Nanobody mutants against a gamma-glutamylcyclotransferase AIG2-like protein

The target is a gamma-glutamylcyclotransferase AIG2-like domain-containing protein from Pseudomonadota.

Target sequence: MSDKTEYLFSYGTLQDKVVQLANFGRELSGSADAMLGYEQSWVEITDPEVLATSGKTHHPILRPGSDSSVPIPGMVFQITPEELAAADSYEVSDYKRVSVVLQSGIEAWVYVSV

Starting nanobody binder, numbered sequentially along the chain: EVQLVESGGGLVQPGGSLRLSCAASGFTSRKYLDHWVRQAPGKGLEWIGRIDSDGSTNYAPSLKSLVTISRDNSKNTLYLQMNSLRAEDTATYYCVRSYGIGLDLYFLHWGQGTTVTVSS

Co-folded model of the target and the binder:
């Protein structure tokens, strides 16, 4: 199978081990890192069941910012190319996958605002 | 709204088997994942595994050989088959439906739980 490693940066709930297990079937190997040149904004949650149950009305999303002085903290994970392809199949239409250079210098994939 | 109701818990001897059920009701218009989780007395939550809407399953590595998750779409019912039960499997078992925004999951709908006690 593939012997290559892909890097995936997460700024949301994928940072929780339970979410990693639920999505990948395993705990991911990762480290703290940050994105530069982006700012956090919000996508409205419109599903009535999510709104009623969670109390959350919005979900975080990144878009390119005009000021790179404020890093966006998160985790960078090592995944396989097969896992990356599967991750693309789970994405919703508000997000696109881009490659960025993290604060550490690691080149990683991240899902950001379209 | 989604409601989840677990059943099938009880007292079972070590080495025994048990099948838990989770009856789902209510409307959802989104892709979802259904999970089994458990909580032993005085412990935190432990994720067991999941089944998605297309029937694909994933399991916690430590439990993979001992459990099977399945679903009967005609009954809208999720099952957890547990084999070779041990005292450490004593816990309250929950079914949970999650909502995903990409890879970020939110565990939104929880059942009330069903208690399994493994004791001789």
């Amino acid at each position: 199978m593939s012997d290559k490693t892909e890097y995936l940066f997460s700024y949301g709930t994928l940072q929780d081990k339970v979410v990693q297990l639920a999505n990948f079937g395993r705990e991911l190997s990762g480290s703290a890192d940050a994105m530069l040149g982006y700012e956090q904004s919000w996508v409205e949650i419109t599903d009535p069941e999510v709104l009623a149950t969670s109390g959350k009305t919005h979900h975080p999303i990144l878009r390119p910012g005009s000021d790179s002085s404020v890093p966006i903290p998160g985790m960078v994970f090592q995944i396989t190319p097969e896992e990356l392809a599967a991750a693309d199949s789970y994405e919703v239409s508000d997000y696109k996958r881009v490659s960025v250079v993290l604060q550490s210098g690691i080149e990683a994939w991240v899902y950001v605002s379209v | 709204e989604v409601q989840l109701v677990e059943s099938g818990g009880g007292l079972v001897q070590p080495g025994g088997s048990l099948r838990l059920s989770c009856a789902a009701s209510g409307f959802t218009s989104r892709k979802y994942l259904d999970h089994w989780v458990r909580q032993a007395p005085g412990k935190g939550l432990e994720w067991i595994g999941r089944i998605d809407s297309d029937g694909s399953t994933n399991y916690a590595p430590s439990l993979k050989s001992l459990v099977t998750i399945s679903r009967d779409n005609s009954k809208n019912t999720l099952y957890l088959q547990m084999n070779s039960l041990r005292a450490e499997d004593t816990a309250t078992y929950y079914c949970v439906r999650s909502y995903g925004i990409g890879l970020d999951l939110y565990f939104l709908h929880w059942g009330q739980g069903t208690t399994v006690t493994v004791s001789s």

Every structure and every change in binding described here is a computational prediction, and none has been checked by measurement.

Mutant 1. Do the binder mutations p.Asp104Glu, p.Leu105Phe and p.Tyr106Asn together help or hurt?

Result: They hurt predicted binding, so the starting nanobody remains the working design. All three original CDR3 residues contact target Thr13, with Asp104 hydrogen-bonding to the backbone of target Thr13 and Leu14. The mutant cannot be placed reliably on the target, and no single mutation can be blamed.

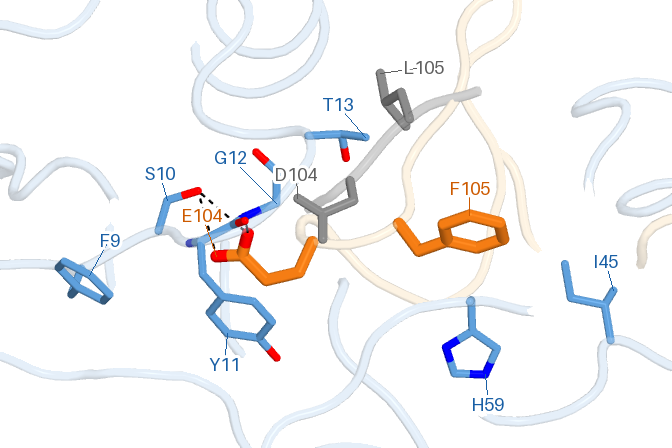
Mutations p.Asp104Glu and p.Leu105Phe near target Gly12, Thr13 and His59, with old side chains gray, new ones orange and target residues blue. In every panel, a dashed line is a polar contact in that particular model; the text follows the consensus of the predictions, so the two can differ.

Mutant 2. What do p.Phe27Tyr, p.Gly102Leu and p.Leu108Glu do to binding?

Result: They weaken predicted binding. Binder Phe27 in CDR1 and Gly102 in CDR3 only graze the target, whereas Leu108 rests against target Val50, Thr53 and Ser54. A charge beside Val50 or added bulk at binder position 102 could be costly, but the mutant's pose is too uncertain to tell.

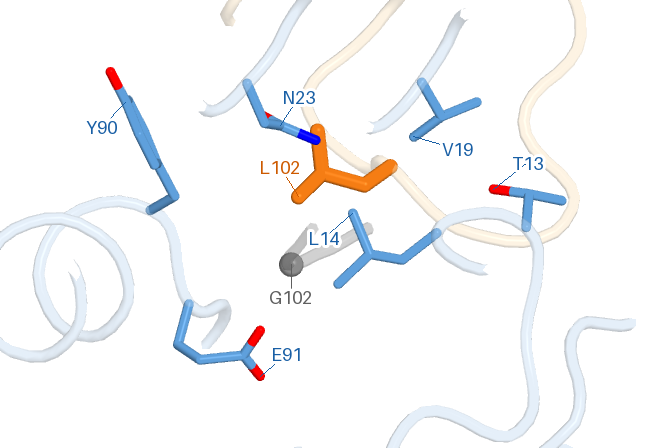
Mutation p.Gly102Leu, overlaid on the earlier pose, near target Asn23, Tyr90 and Glu91.

Mutant 3. Would you keep the p.Arg50Trp mutant or drop it?

Result: Drop it; predicted binding suffers. Arg50, in the binder's framework, lies against Ala22 in a target helix and hydrogen-bonds to its backbone. No dependable pose emerges with tryptophan, whose rigid ring may be a poor substitute for arginine's flexible reach.

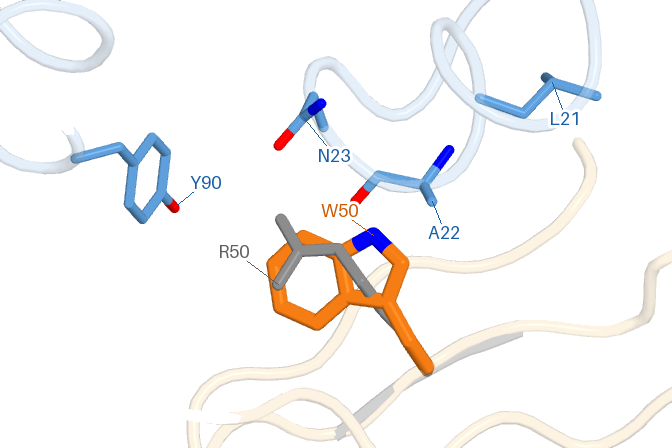
Mutation p.Arg50Trp, overlaid on the earlier pose, near target Leu21, Ala22 and Asn23.

Mutant 4. True or false: p.Asn58Ile would boost the binder's affinity for the target.

Result: True, predicted affinity goes up, and this becomes the working design. This framework position touches target Gly25 both before and after, and a nonpolar side chain may sit more comfortably against the backbone that glycine leaves exposed. Elsewhere, binder Leu103 trades its packing against target Asn23 for target Tyr111, which could also contribute.

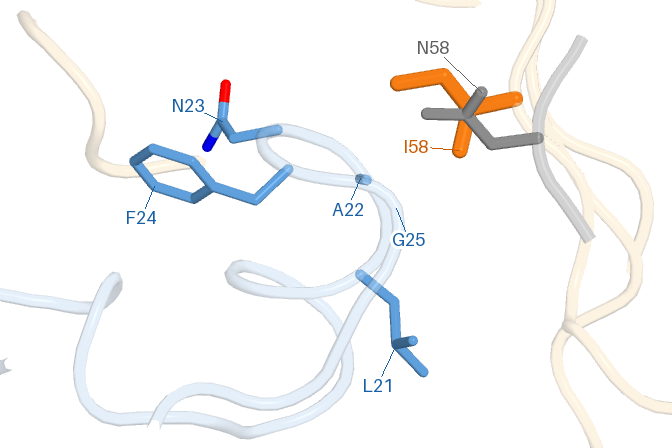
Mutation p.Asn58Ile beside target Asn23, Phe24 and Gly25.

Mutant 5. Does p.Arg50His help or hurt?

Result: It hurts modelled binding. Histidine keeps both the contact with target Ala22 and the hydrogen bond to its backbone, so the contacts do not explain the loss. Since tryptophan also fares worse, arginine's length or positive charge may matter here.

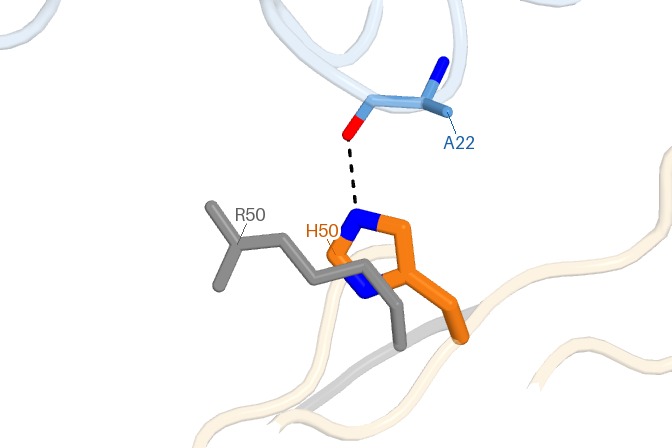
Mutation p.Arg50His beside target Ala22.

Mutant 6. What does p.Leu105Tyr do to binding?

Result: It is predicted to weaken binding. This CDR3 residue retains its backbone hydrogen bond to target Thr13 and its contact with Val19, and now also reaches target Ala22 and Asn23. Touching more of the helix is no guarantee of a better fit, and the site may prefer leucine's shape.

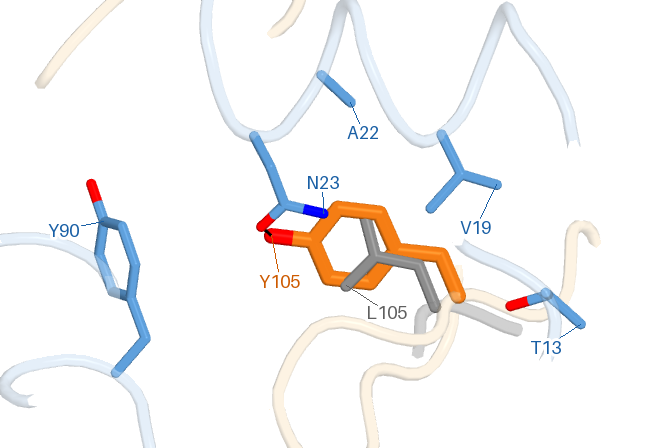
Mutation p.Leu105Tyr among target Thr13, Val19, Ala22 and Asn23.

Mutant 7. Would you keep the p.Ile101His mutant or drop it?

Result: Either way; predicted binding hardly shifts, and the working design keeps Ile101 in CDR3. Histidine sits against target His59 and Tyr95 as isoleucine does, and adds hydrogen bonds to both. Those bonds may only repay the cost of taking a polar ring out of water.

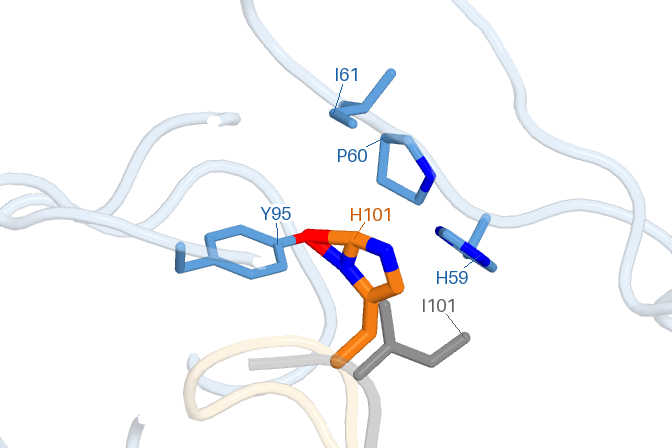
Mutation p.Ile101His beside target His59 and Tyr95.

Mutant 8. True or false: p.Tyr106Trp would raise affinity.

Result: False; computed affinity falls sharply. Tyr106 in CDR3 leans on target Thr13 and Lys56, while the mutant has no trustworthy pose. An aromatic ring alone seems insufficient, perhaps because tryptophan is too wide or lacks the hydroxyl.

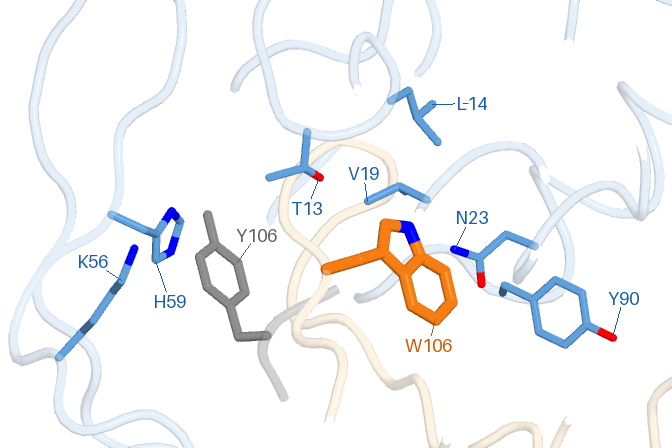
Mutation p.Tyr106Trp near target Thr13, Lys56 and His59.

Mutant 9. Do p.Ile101Leu, p.Gly102Ser and p.Phe107Leu together help or hurt?

Result: They hurt predicted binding badly. In the working design's CDR3, Ile101 meets target His59 and Tyr95, Gly102 brushes target Tyr90, and Phe107 covers target Val18. Each mutation looks mild, yet together they leave the binder's placement uncertain, and their effects cannot be separated.

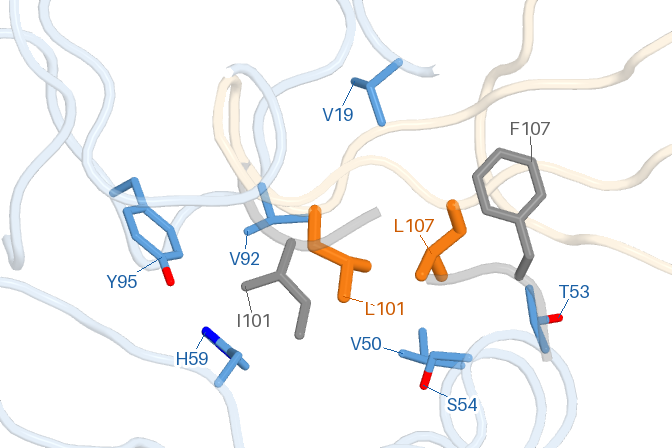
Mutations p.Ile101Leu and p.Phe107Leu with target Val19, Val50, His59 and Tyr95.

Mutant 10. What do p.Lys31Trp, p.Ile58Gln and p.Leu105Trp do to binding?

Result: They greatly weaken predicted binding. Lys31 in CDR1 has no lasting target contact, but binder Ile58 and Leu105 touch target Gly25 and Val19, respectively. No reliable complex emerges. Earlier single mutants cast suspicion on positions 58 and 105 without settling the cause.

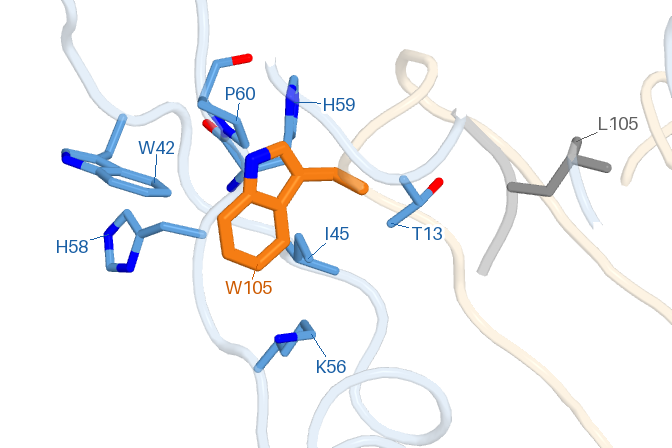
Mutation p.Leu105Trp, overlaid on the earlier pose, near target Thr13, Trp42 and His59.

Mutant 11. Would you keep or drop a mutant with p.Lys31Tyr, p.Tyr99Asp and p.Gly102Trp?

Result: Drop it; modelled binding suffers severely. Binder Tyr99 gives up the ring that rests on target Val50, and tiny Gly102, close to target Tyr90, becomes the largest residue. Either could disrupt CDR3, though without a credible pose even the mutation at position 31 cannot be cleared.

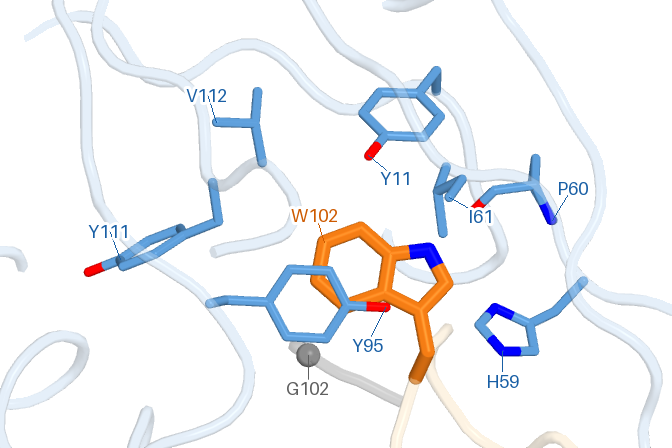
Mutation p.Gly102Trp, overlaid on the earlier pose, near target His59, Tyr95 and Tyr111.

Mutant 12. True or false: p.Asp104Leu would boost affinity.

Result: False; predicted affinity drops steeply. Binder Asp104 nestles against target Gly12 and Thr13 and hydrogen-bonds to the backbone of Thr13 and Leu14. A carboxylate suits backbone NH groups, whereas leucine's side chain cannot bond to them, which probably explains why the mutant finds no convincing pose.

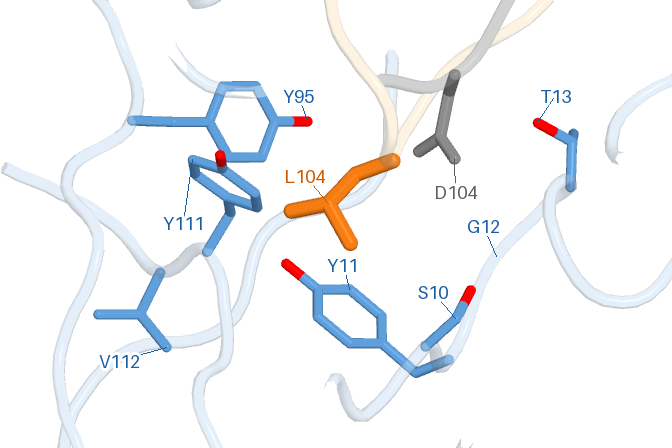
Mutation p.Asp104Leu near target Ser10, Gly12 and Thr13.

Mutant 13. Does p.Asp104Thr help or hurt?

Result: It hurts computed binding greatly. Threonine can form hydrogen bonds, but it is shorter and uncharged, and no clear pose replaces aspartate's hold on target Thr13 and Leu14. Together with the leucine mutant and the combination containing glutamate, this suggests that the site needs aspartate's charge and geometry.

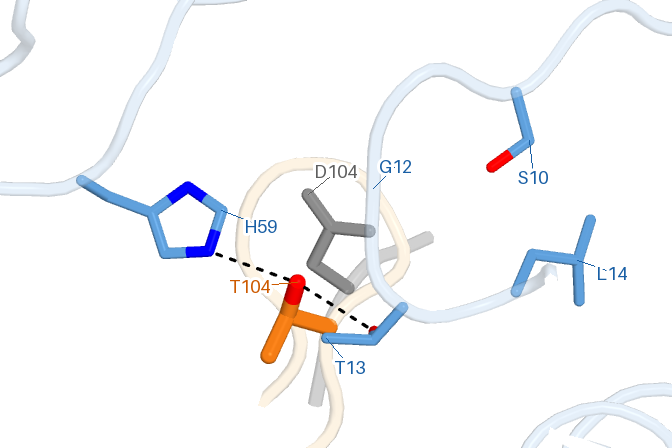
Mutation p.Asp104Thr near target Gly12, Thr13 and Leu14.

Mutant 14. What does p.Leu105Thr do to binding?

Result: It weakens predicted binding by a wide margin. Leucine offers target Val19 a nonpolar surface while its backbone bonds to target Thr13. The mutant's placement is unresolved, but threonine may be too short and polar. As the larger tyrosine also loses, leucine appears closely matched to this spot.

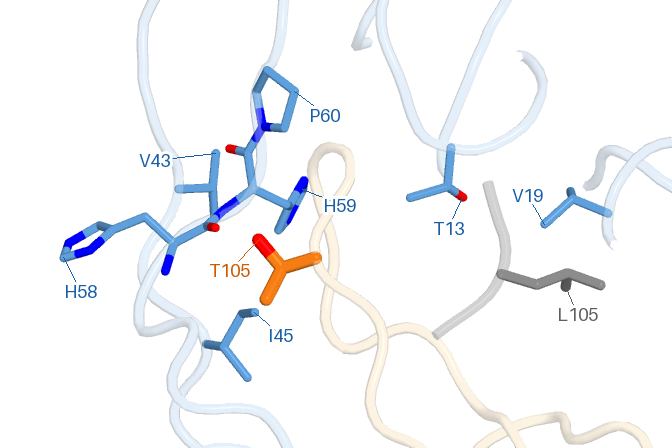
Mutation p.Leu105Thr, overlaid on the earlier pose, near target Thr13, Val19 and His59.

Mutant 15. Would you keep the p.Leu108Trp mutant or drop it?

Result: Drop it; binding is expected to suffer heavily. Leu108 in CDR3 touches target Val50 and Ser54, and its backbone hydrogen-bonds to target Thr53. Tryptophan may be too bulky to lie along this helix, although there is no dependable pose to confirm a clash.

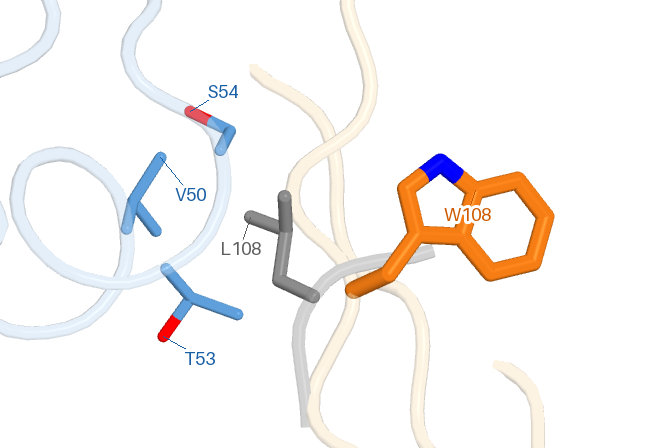
Mutation p.Leu108Trp, overlaid on the earlier pose, near target Val50, Thr53 and Ser54.

Mutant 16. True or false: p.Gly102Asn would increase affinity.

Result: False; modelled affinity goes far down. Binder Gly102 only skims target Tyr90, yet replacing it leaves the pose in doubt. Every combination that has replaced it also loses, so the loop may need glycine's small size or backbone freedom.

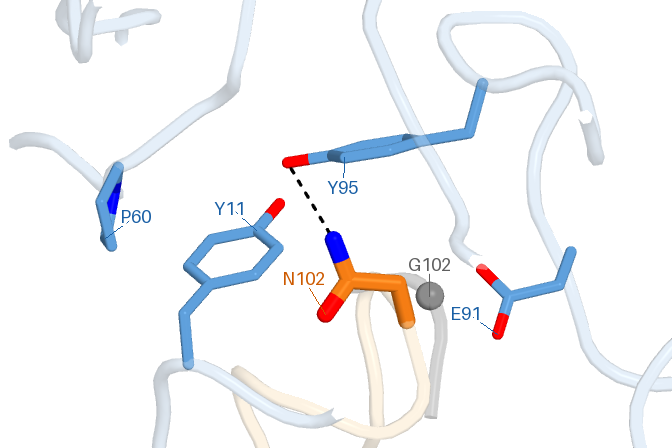
Mutation p.Gly102Asn near target Pro60, Glu91 and Tyr95.

Mutant 17. Do p.Lys31Val, p.Ile101Val and p.Leu103Val together help or hurt?

Result: They help predicted binding, and all three enter the working design. Binder position 31 still has no steady partner, and Val101 retains target His59 and Tyr95. Binder Val103 loses target Tyr90 but keeps Leu14, Ala87, Tyr111 and its backbone hydrogen bond to Asn23.

Elsewhere, binder Glu1 and Thr28 gain hydrogen bonds to target Glu49 and Asp47, respectively. Binder Arg30 meets target Ile45, while binder Leu108 leaves target Ser54. Smaller side chains may let the binder settle differently, but no single mutation can take the credit.

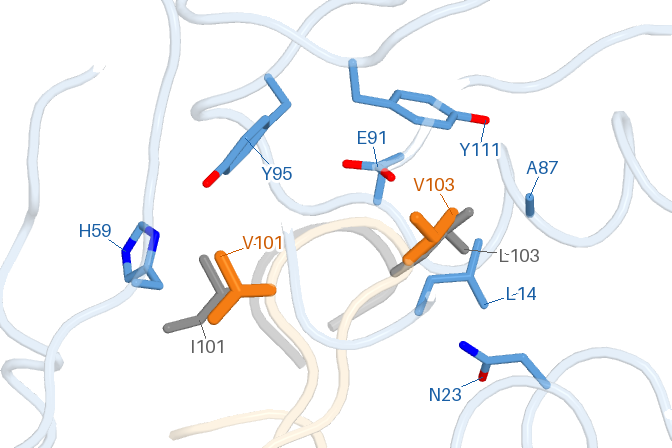
Mutations p.Leu103Val and p.Ile101Val with target Leu14, His59, Ala87 and Tyr95.

Mutant 18. What do p.Arg30Ser, p.Gly102Asp and p.Leu105Ile do to binding?

Result: They sharply weaken predicted binding. Beforehand, binder Arg30 contacts target Ile45 and Asp47, Gly102 lies at the edge of target Tyr90 and Glu91, and Leu105 meets target Thr13, Val19 and Asn23. The mutant cannot be positioned with confidence. Swapping glycine for an acid near target Glu91 is a plausible cause, though it is not tested alone.

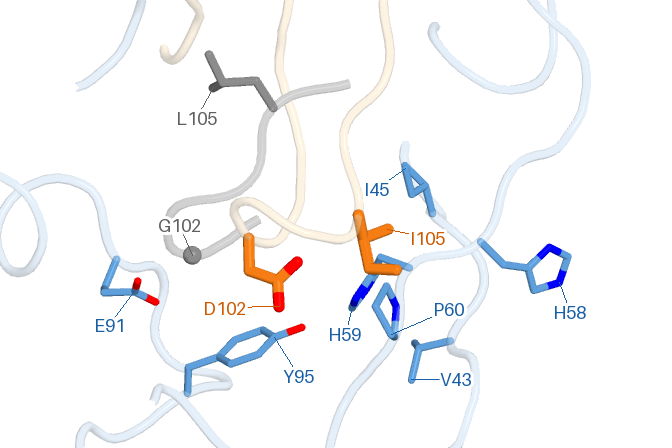
Mutations p.Leu105Ile and p.Gly102Asp, overlaid on the earlier pose, with target His59, Glu91 and Tyr95.

Mutant 19. Would you keep the p.Gly100Arg mutant or drop it?

Result: Keep it; predicted binding improves greatly, making this the working design. Gly100 in CDR3 has no stable target contact, whereas arginine hydrogen-bonds to target Asn23 and lies against Tyr90. Its long chain and polar tip seem well suited to an aromatic ring beside an amide.

CDR1 contacts also change and may contribute. Binder Phe27 gains a backbone hydrogen bond to target Glu49, and binder Tyr32 bonds to target Asp47 and Glu49, while the contacts recently gained by binder Glu1, Thr28 and Arg30 disappear.

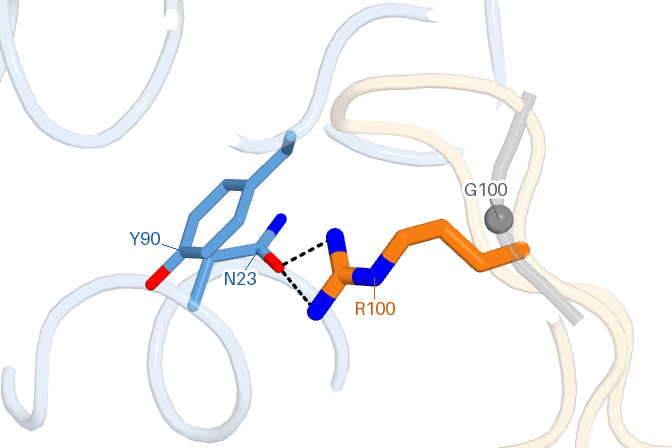
Mutation p.Gly100Arg beside target Asn23 and Tyr90.

The best design overall is mutant 19, which carries p.Lys31Val, p.Asn58Ile, p.Gly100Arg, p.Ile101Val and p.Leu103Val. It is predicted to bind far better than the start, and its interface is modelled with confidence.

Final sequence: EVQLVESGGGLVQPGGSLRLSCAASGFTSRVYLDHWVRQAPGKGLEWIGRIDSDGSTIYAPSLKSLVTISRDNSKNTLYLQMNSLRAEDTATYYCVRSYRVGVDLYFLHWGQGTTVTVSS

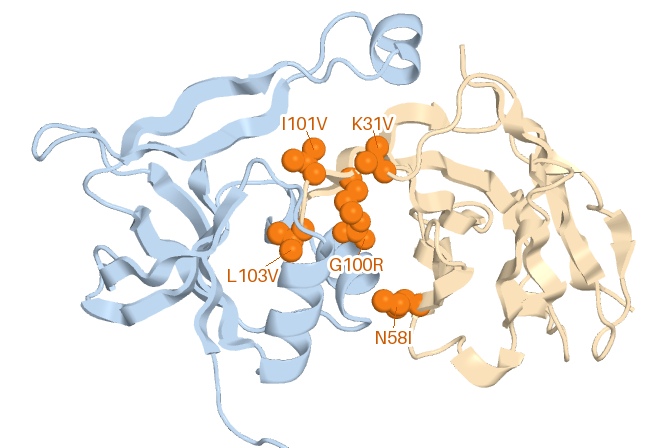
The whole final complex, with the target pale blue, the binder pale orange and side chains that differ from the start as orange spheres.

Against this target, the predictions favor an interface carried by CDR3. They favor Asp104 for bonding to the backbone of target Thr13 and Leu14, with Leu105 and Tyr106 alongside, glycine at 102 and leucine at 108. Arginine at binder position 100, reaching target Asn23 and Tyr90, brings the largest predicted gain. Compact nonpolar residues suit 101 and 103, though the valines are tested only in combination and 101 also tolerates histidine. In the framework, the predictions favor Arg50 against target Ala22 and isoleucine at 58.

They argue against replacing the binder's Asp104 or Arg50, adding a side chain at 102, enlarging 105, 106 or 108, or making 105 small and polar. Extra contacts or hydrogen bonds alone do not ensure better predicted binding.